The target was a DUF1090 family protein from Helicobacter, possibly a single domain of it. Its site comprised two largely helical stretches, one interrupted by a short loop, and the binder was a minibinder of 73 residues. All structures here were computed, and every reported gain, loss or neutral effect is likewise an estimate, not a measurement.

Target sequence: MNKIVMTFTMSLLSLNAGNLCDIKTKIIEQKISIAKQSNLKYTKEKLTIALNNHLKYCNDKDIIENQQKTINKLKDKLEDKEYDLQKAKFKGKDMDKISKLEQKVLDIKRELNLEISILELLKKEVNENNSKQL

Starting binder: SEEDELVDSLVRRLRGRAKTEIGEALAEELGSNPNAIRIARRVAEAIGAGMDPEARQRYVETILFRAALLMAQ

Predicted structure:
Amino acid sequence: MNKIVMTFTMSLLSLNAGNLCDIKTKIIEQKISIAKQSNLKYTKEKLTIALNNHLKYCNDKDIIENQQKTINKLKDKLEDKEYDLQKAKFKGKDMDKISKLEQKVLDIKRELNLEISILELLKKEVNENNSKQL
Amino acid sequence: SEEDELVDSLVRRLRGRAKTEIGEALAEELGSNPNAIRIARRVAEAIGAGMDPEARQRYVETILFRAALLMAQ
């Protein structure tokens, strides 16, 4: 459903909570456009599935809580992988094993930072909408 | 060729780094090059050459996606 064209027919105040899902929709759509321009077939397919699931299940009442749950799961994954790395170093595992674990830790940290950035955008939109209502 | 030398240099310097670090380095070094994504793909494919084909494709695309996102900013 394309709500972008309809902004002139509906008050943004009446869409206070409705804008939150649209923020994430636009982010995913921009990522799909970049993947398409770069001929990243696997990435485009994965993002298209994520977009469809987002459009089907997103609810403005729950989006911030669900985003926080995603962040918490990534934090747990990071802690587990950091523990695996520390254990591998303590046990004297070979350098290839340690290097692969270090790579995984850094990749999880980057993914976590991206999800935190999305949460910050969602919270900013909520704060701006509340200010307009007052 | 000049492109071949660039690719070889980048492969040597970037092998062994995390995917996100490789993607960031490629975006920085190739950012204004009109062939940036093609060159970055050659580099990522060379680094991933020993991997199972499906894993290699996902590895390469993760690197290129990060680079493409950064170059689009």

In the starting model, binder helices 3 and 4 faced the target stretch from Lys31 to Leu47. The start of binder helix 2 and the loop before it faced target Gln103, Leu106, Asp107 and Arg110. This design served as the current lead until a variant overtook it. Substitutions always refer to the binder.

Trial 1 combined Ile37→Ser and Phe65→Leu, and predicted affinity was far lower. In helix 3, Ile37 had rested against target Ser38, while Phe65 in helix 4 had lain among target Lys31, Ile34, Ala35, Leu40, Thr43 and Leu47. With both side chains smaller, the binder docked elsewhere: Ser37 touched target Leu114 and hydrogen-bonded to Glu115, and Leu65 met target Leu122. This trial could not apportion the loss between the two.

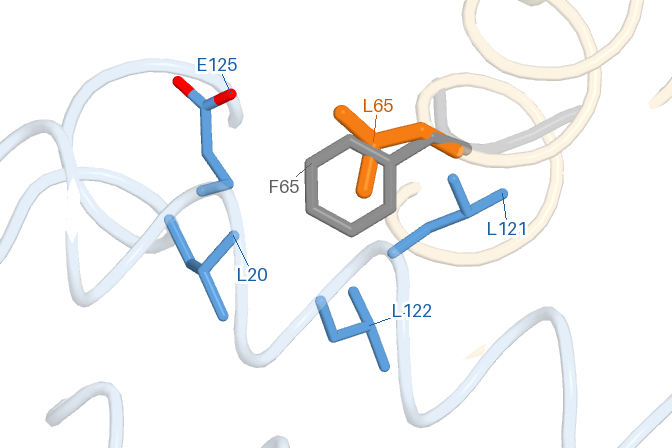
Phe65→Leu near target Leu20, Leu121, Leu122 and Glu125, with the old binder overlaid on the new pose; close-ups show old side chains in gray, new ones in orange and target residues in blue. Throughout, dashed lines are the polar contacts of just the one model drawn; the description keeps to bonds found in a majority of the models.

In trial 2, Arg17→Glu was predicted to bind much more weakly. Arg17, in the loop before helix 2, had only grazed target Gln103, yet the variant could not be placed reliably. So small a contact did not explain the result. Reversing the charge may have disturbed the loop, whose Gly16 and Ala18 both contacted the target.

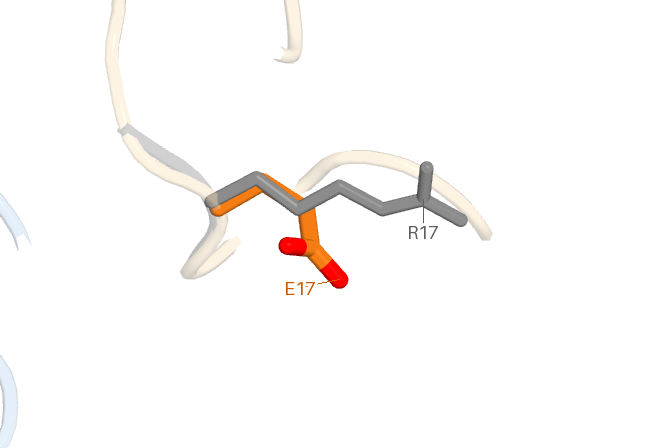
Arg17→Glu overlaid on the lead's pose, with no target residue near enough to draw.

Trial 3 introduced Lys19→Leu, and the modelled interaction got far weaker. Lys19, in helix 2, had lain along target Asp107 and formed a salt bridge with it, which an uncharged leucine cannot do. Leu19 met target Leu106 instead, the binder shifted, and Gly16 and Ala18 lost their contacts. The charge pair probably helped hold this end of the binder in register.

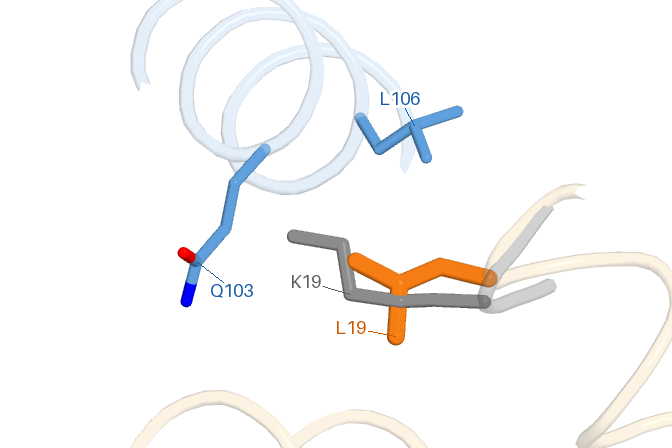
Lys19→Leu beside target Gln103 and Leu106.

Trial 4 brought together Arg17→Tyr, Ile37→Lys and Arg58→Met, and came out far behind in the prediction. No dependable pose emerged. The substitutions altered the loop again, put a charge where Ile37 had touched target Ser38, and removed the helix 4 arginine that had leaned on and hydrogen-bonded to target Tyr42. Any of them could have contributed.

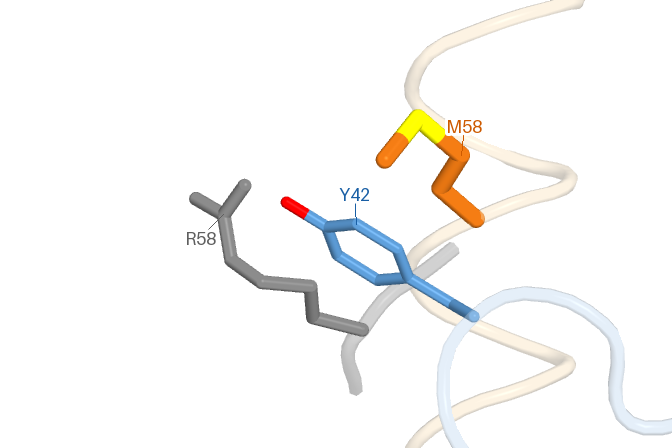
Arg58→Met overlaid on the lead's pose, beside target Tyr42.

With Ala49→Glu in trial 5, predicted affinity was essentially unchanged. This loop position had no persistent contact with the target before or after, which probably explains why it accepted a charge. The current lead was kept.

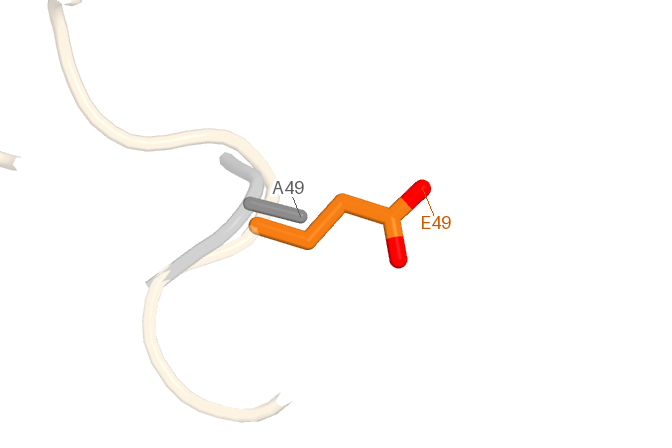
Ala49→Glu, with no target residue near enough to draw.

Trial 6 made Ala40→Gly, Gln57→Glu and Arg58→Lys, and finished about level by the score. Binder position 40, in helix 3, remained clear of the target. In helix 4, Glu57 gave up a faint contact with target Tyr42, while Lys58 still lay against that ring but without the hydrogen bond. Binder Phe65 also lost target Ile34. The hydrogen bond from position 58 therefore seemed dispensable, though nothing here was carried forward.

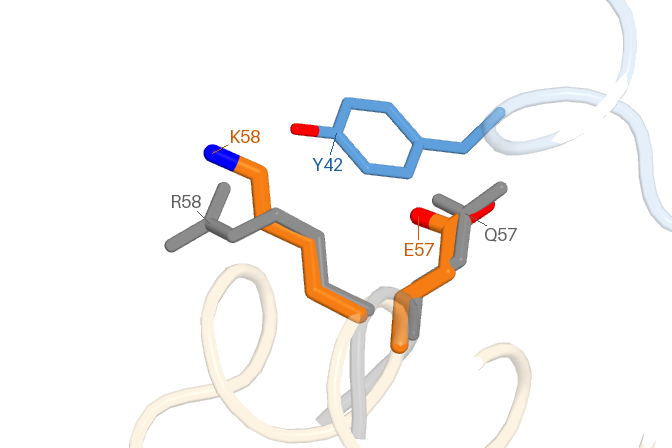
Arg58→Lys and Gln57→Glu beside target Tyr42.

Trial 7 placed Leu64→Tyr, Arg66→Tyr and Ala68→Val in helix 4, and the variant was far inferior by the score. Leu64 had touched target Leu40, Arg66 had sat near the like-charged target Arg110, and Ala68 had brushed target Ile34 and Ser38. In a new pose, Tyr64 met target Leu114, Glu115 and Ile118, hydrogen-bonding to the glutamate, while Tyr66 and Val68 only skimmed target Ile23 and Gln67, respectively. The added bulk may not have fitted the original site.

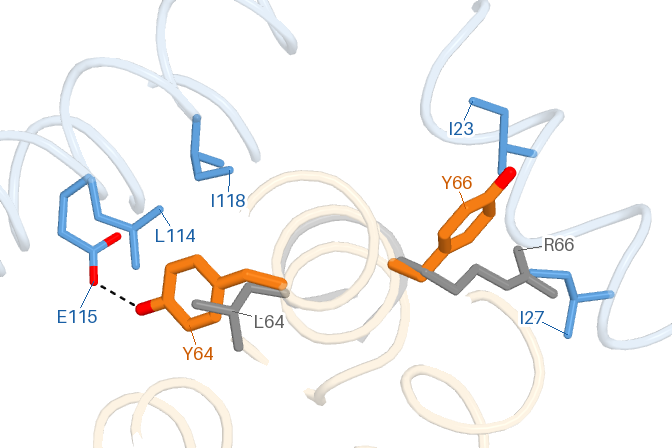
Leu64→Tyr and Arg66→Tyr near target Ile23, Ile27, Leu114, Glu115 and Ile118.

For Arg17→Tyr with Glu21→Leu in trial 8, the modelled interaction got much weaker. Arg17 and the helix 2 residue Glu21 had made only marginal contacts, with target Gln103 and Leu106 respectively. The binder changed pose, and neither replacement found a lasting partner. The lost contacts alone offered little explanation.

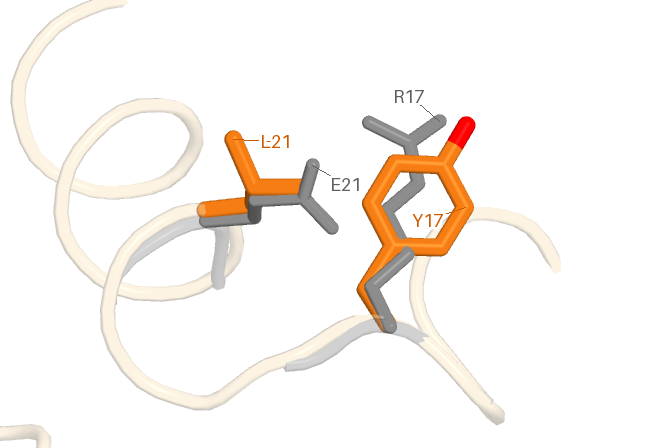
Glu21→Leu and Arg17→Tyr, with no target residue near enough to draw.

Trial 9 combined Lys19→Leu, Arg66→Leu and Ala68→Leu, and was predicted to bind more weakly. The salt bridge to target Asp107 disappeared again, and the binder relocated. Leu19 settled on target Leu114, Leu66 on target Ile118, and Leu68 on target Ile23 and Ile27. These hydrophobic pairings were chemically reasonable, but apparently did not make up for leaving the original site.

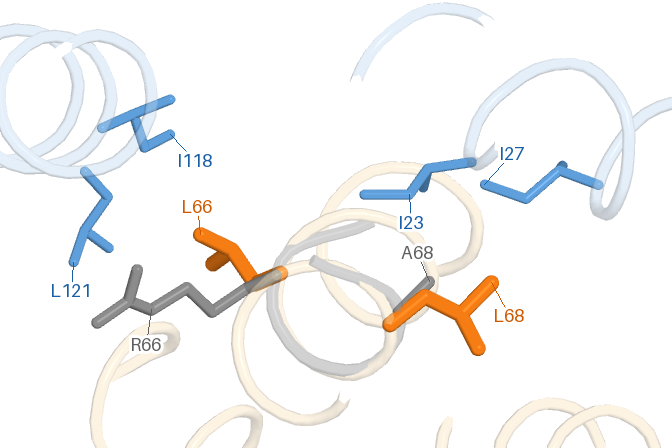
Ala68→Leu and Arg66→Leu near target Ile23, Ile27, Ile118 and Leu121.

In trial 10, Ile37→Leu and Glu61→Met gave far lower predicted affinity. The complex had no well-defined pose. Glu61, in helix 4, had touched target Leu40 and Tyr42 and hydrogen-bonded to the backbone of target Lys41, Tyr42 and Thr43, as well as to the Thr43 side chain. A carboxylate suits such a cluster of donors, and methionine cannot stand in for it. That was the likelier cause, although the change beside target Ser38 was not tested separately.

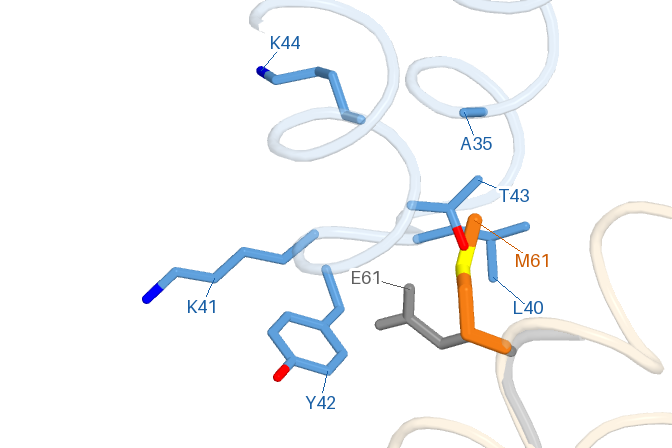
Glu61→Met overlaid on the lead's pose, near target Leu40, Lys41, Tyr42 and Thr43.

Trial 11 tested Phe65→Leu alone, and it came out ahead in the prediction. Of the ring's many partners, Leu65 retained only target Leu40. Binder Leu69 gained target Lys31, but Arg58 lost its hydrogen bond to target Tyr42 and Ala72 lost target Ile34, so the contacts did not readily explain the gain. The result did suggest that the loss in trial 1 had involved Ile37→Ser, alone or in combination. This variant became the current lead.

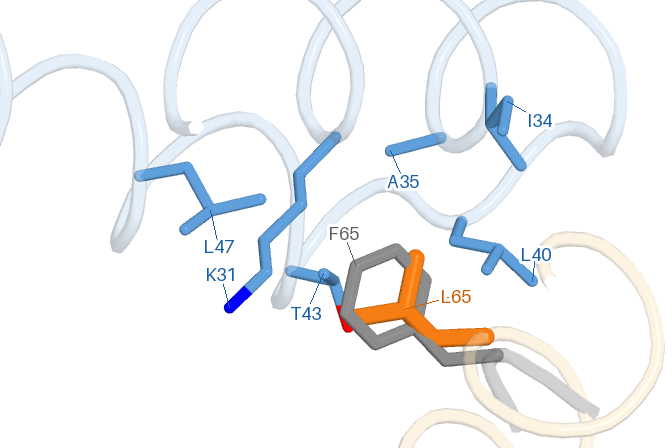
Phe65→Leu among target Lys31, Ile34, Ala35, Leu40, Thr43 and Leu47.

Trial 12 made Leu69→Ile, and the modelled interaction stayed about as strong. Both isomers lay against target Lys31 and Ile34, so this helix 4 position seemed indifferent to where the side chain branched. Leucine was retained.

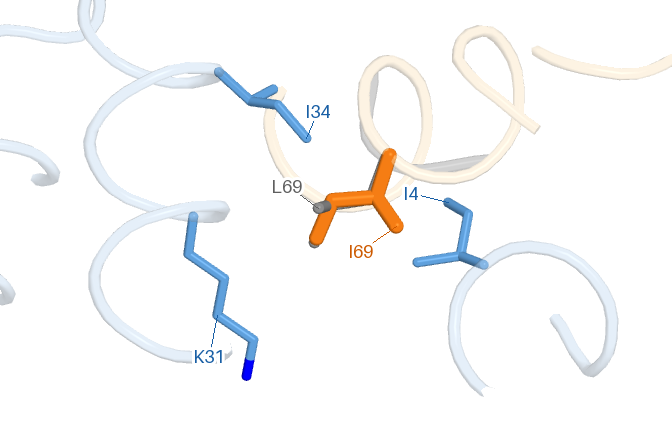
Leu69→Ile near target Ile4, Lys31 and Ile34.

Arg66→Trp, in trial 13, was predicted to bind far more weakly. Arg66 had pressed against target Arg110 despite their shared positive charge. Tryptophan removed that repulsion, yet no reliable pose was found, leaving no new contacts to interpret. The large ring may have been hard to accommodate in this particular lead.

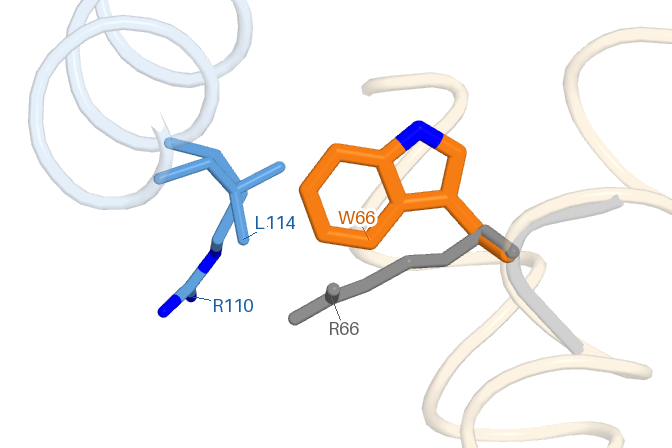
Arg66→Trp overlaid on the lead's pose, near target Arg110 and Leu114.

Trial 14 joined Leu64→Ile, Leu65→Phe and Arg66→Trp, and the variant was predicted to bind more tightly. Ile64 kept the contact with target Leu40, and the restored Phe65 spread across target Lys31, Ile34, Leu40, Thr43 and Leu47. Trp66 lay against target Met1, Ile4 and Arg110; an aromatic face can suit a positively charged neighbour. Binder Leu70 gained target Ile4, while Leu69 lost target Lys31. Comparison with trial 13 suggested that the tryptophan's effect depended on position 64, position 65 or both. All three substitutions passed into the current lead.

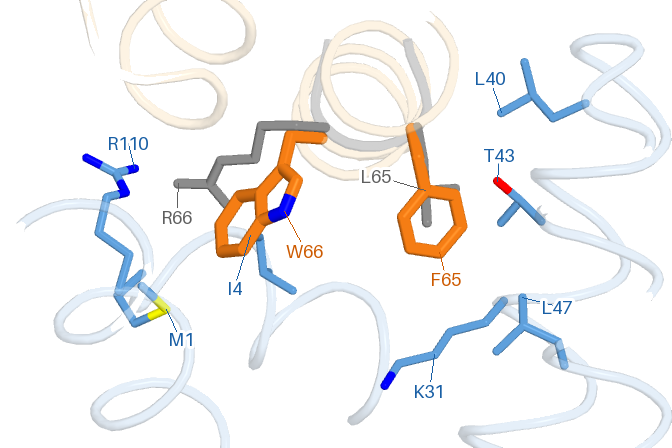
Leu65→Phe and Arg66→Trp near target Met1, Ile4, Lys31, Leu40, Thr43, Leu47 and Arg110.

Trial 15 paired Arg17→Met with Ala40→Gly and fell far behind in the prediction. The binder could not be docked with confidence, although Arg17 had merely brushed target Gln103 and Ala40 had had no stable contact. Glycine had been tolerated in trial 6, whereas every variant lacking Arg17 had lost heavily. Suspicion thus fell on position 17, though glycine can also destabilize a helix.

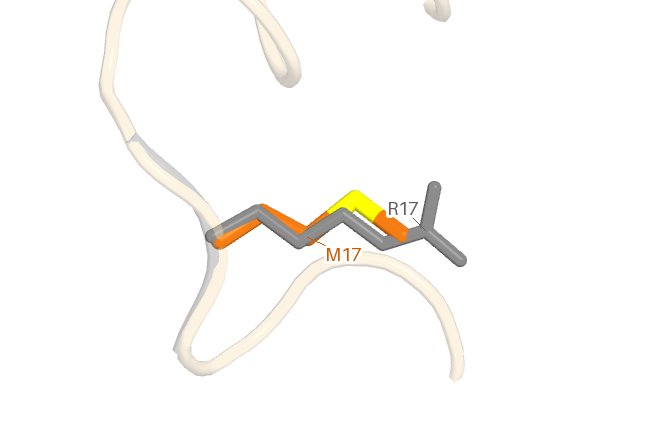
Arg17→Met overlaid on the lead's pose, with no target residue near enough to draw.

With Gly23→Ala and Leu70→Arg in trial 16, predicted affinity was higher. Neither new residue touched the target consistently, and position 70, in helix 4, gave up target Ile4. Elsewhere, binder Lys19 regained its salt bridge with target Asp107. Binder Thr20 traded a hydrogen bond and packing with Asp107 for a contact with target Leu106 and a hydrogen bond to target Arg110, and Trp66 left target Met1. Alanine may have steadied helix 2, or arginine may have discouraged contact with the target's N-terminus, but neither was isolated. Both were kept.

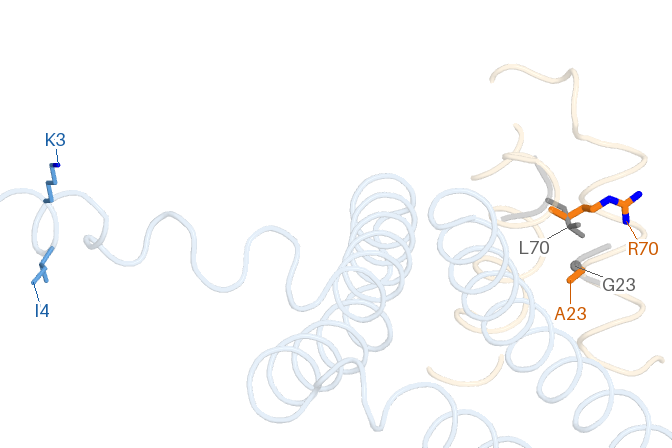
Leu70→Arg and Gly23→Ala, shown with target Lys3 and Ile4.

The trial 16 design was the best overall, far superior to the start by the score, and its interface was predicted with confidence. It carried Gly23→Ala, Leu64→Ile, Arg66→Trp and Leu70→Arg, with position 65 back at phenylalanine.

Final binder: SEEDELVDSLVRRLRGRAKTEIAEALAEELGSNPNAIRIARRVAEAIGAGMDPEARQRYVETIIFWAALRMAQ

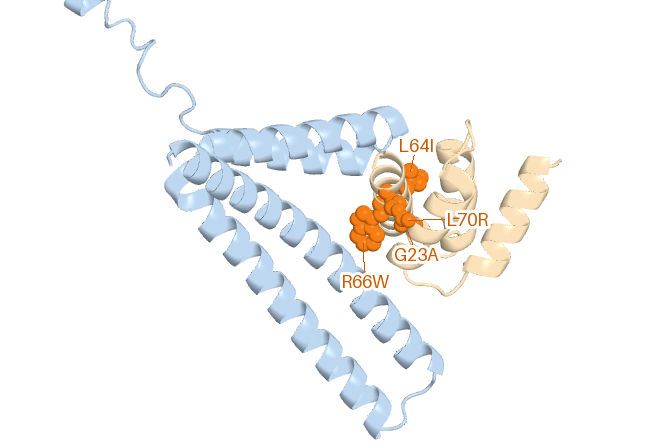
The whole final complex, with the target in pale blue, the binder in pale orange and side chains that differ from the start as orange spheres.

The predictions favored a binder that held both stretches of the site. On the first, binder Glu61 supplied a carboxylate for target Lys41 to Thr43, and Arg41 hydrogen-bonded to the backbone of target Ser38 and Asn39. Nonpolar side chains completed this patch, with Ile37 on target Ser38, Ile64 on target Leu40, and Phe65 reaching from target Lys31 to Leu47, although leucine had done better at 65 in the starting background. Position 58 offered a long side chain, arginine or lysine, to target Tyr42.

On the second stretch, the models favored a positive charge at binder position 19 for target Asp107, with the binder's Gly16 backbone and Ala18 against target Gln103. In the final model, target Arg110 received a hydrogen bond from binder Thr20, a salt bridge from Glu24 and the ring of Trp66, which also touched target Asp107 and Glu111. That tryptophan was favored only alongside Ile64 and Phe65.

The predictions argued against replacing binder Arg17, despite its slender contact, and against leucine at position 19. Less directly, they disfavored losing Glu61, making position 37 polar, or enlarging several helix 4 side chains in ways that moved the binder off its site.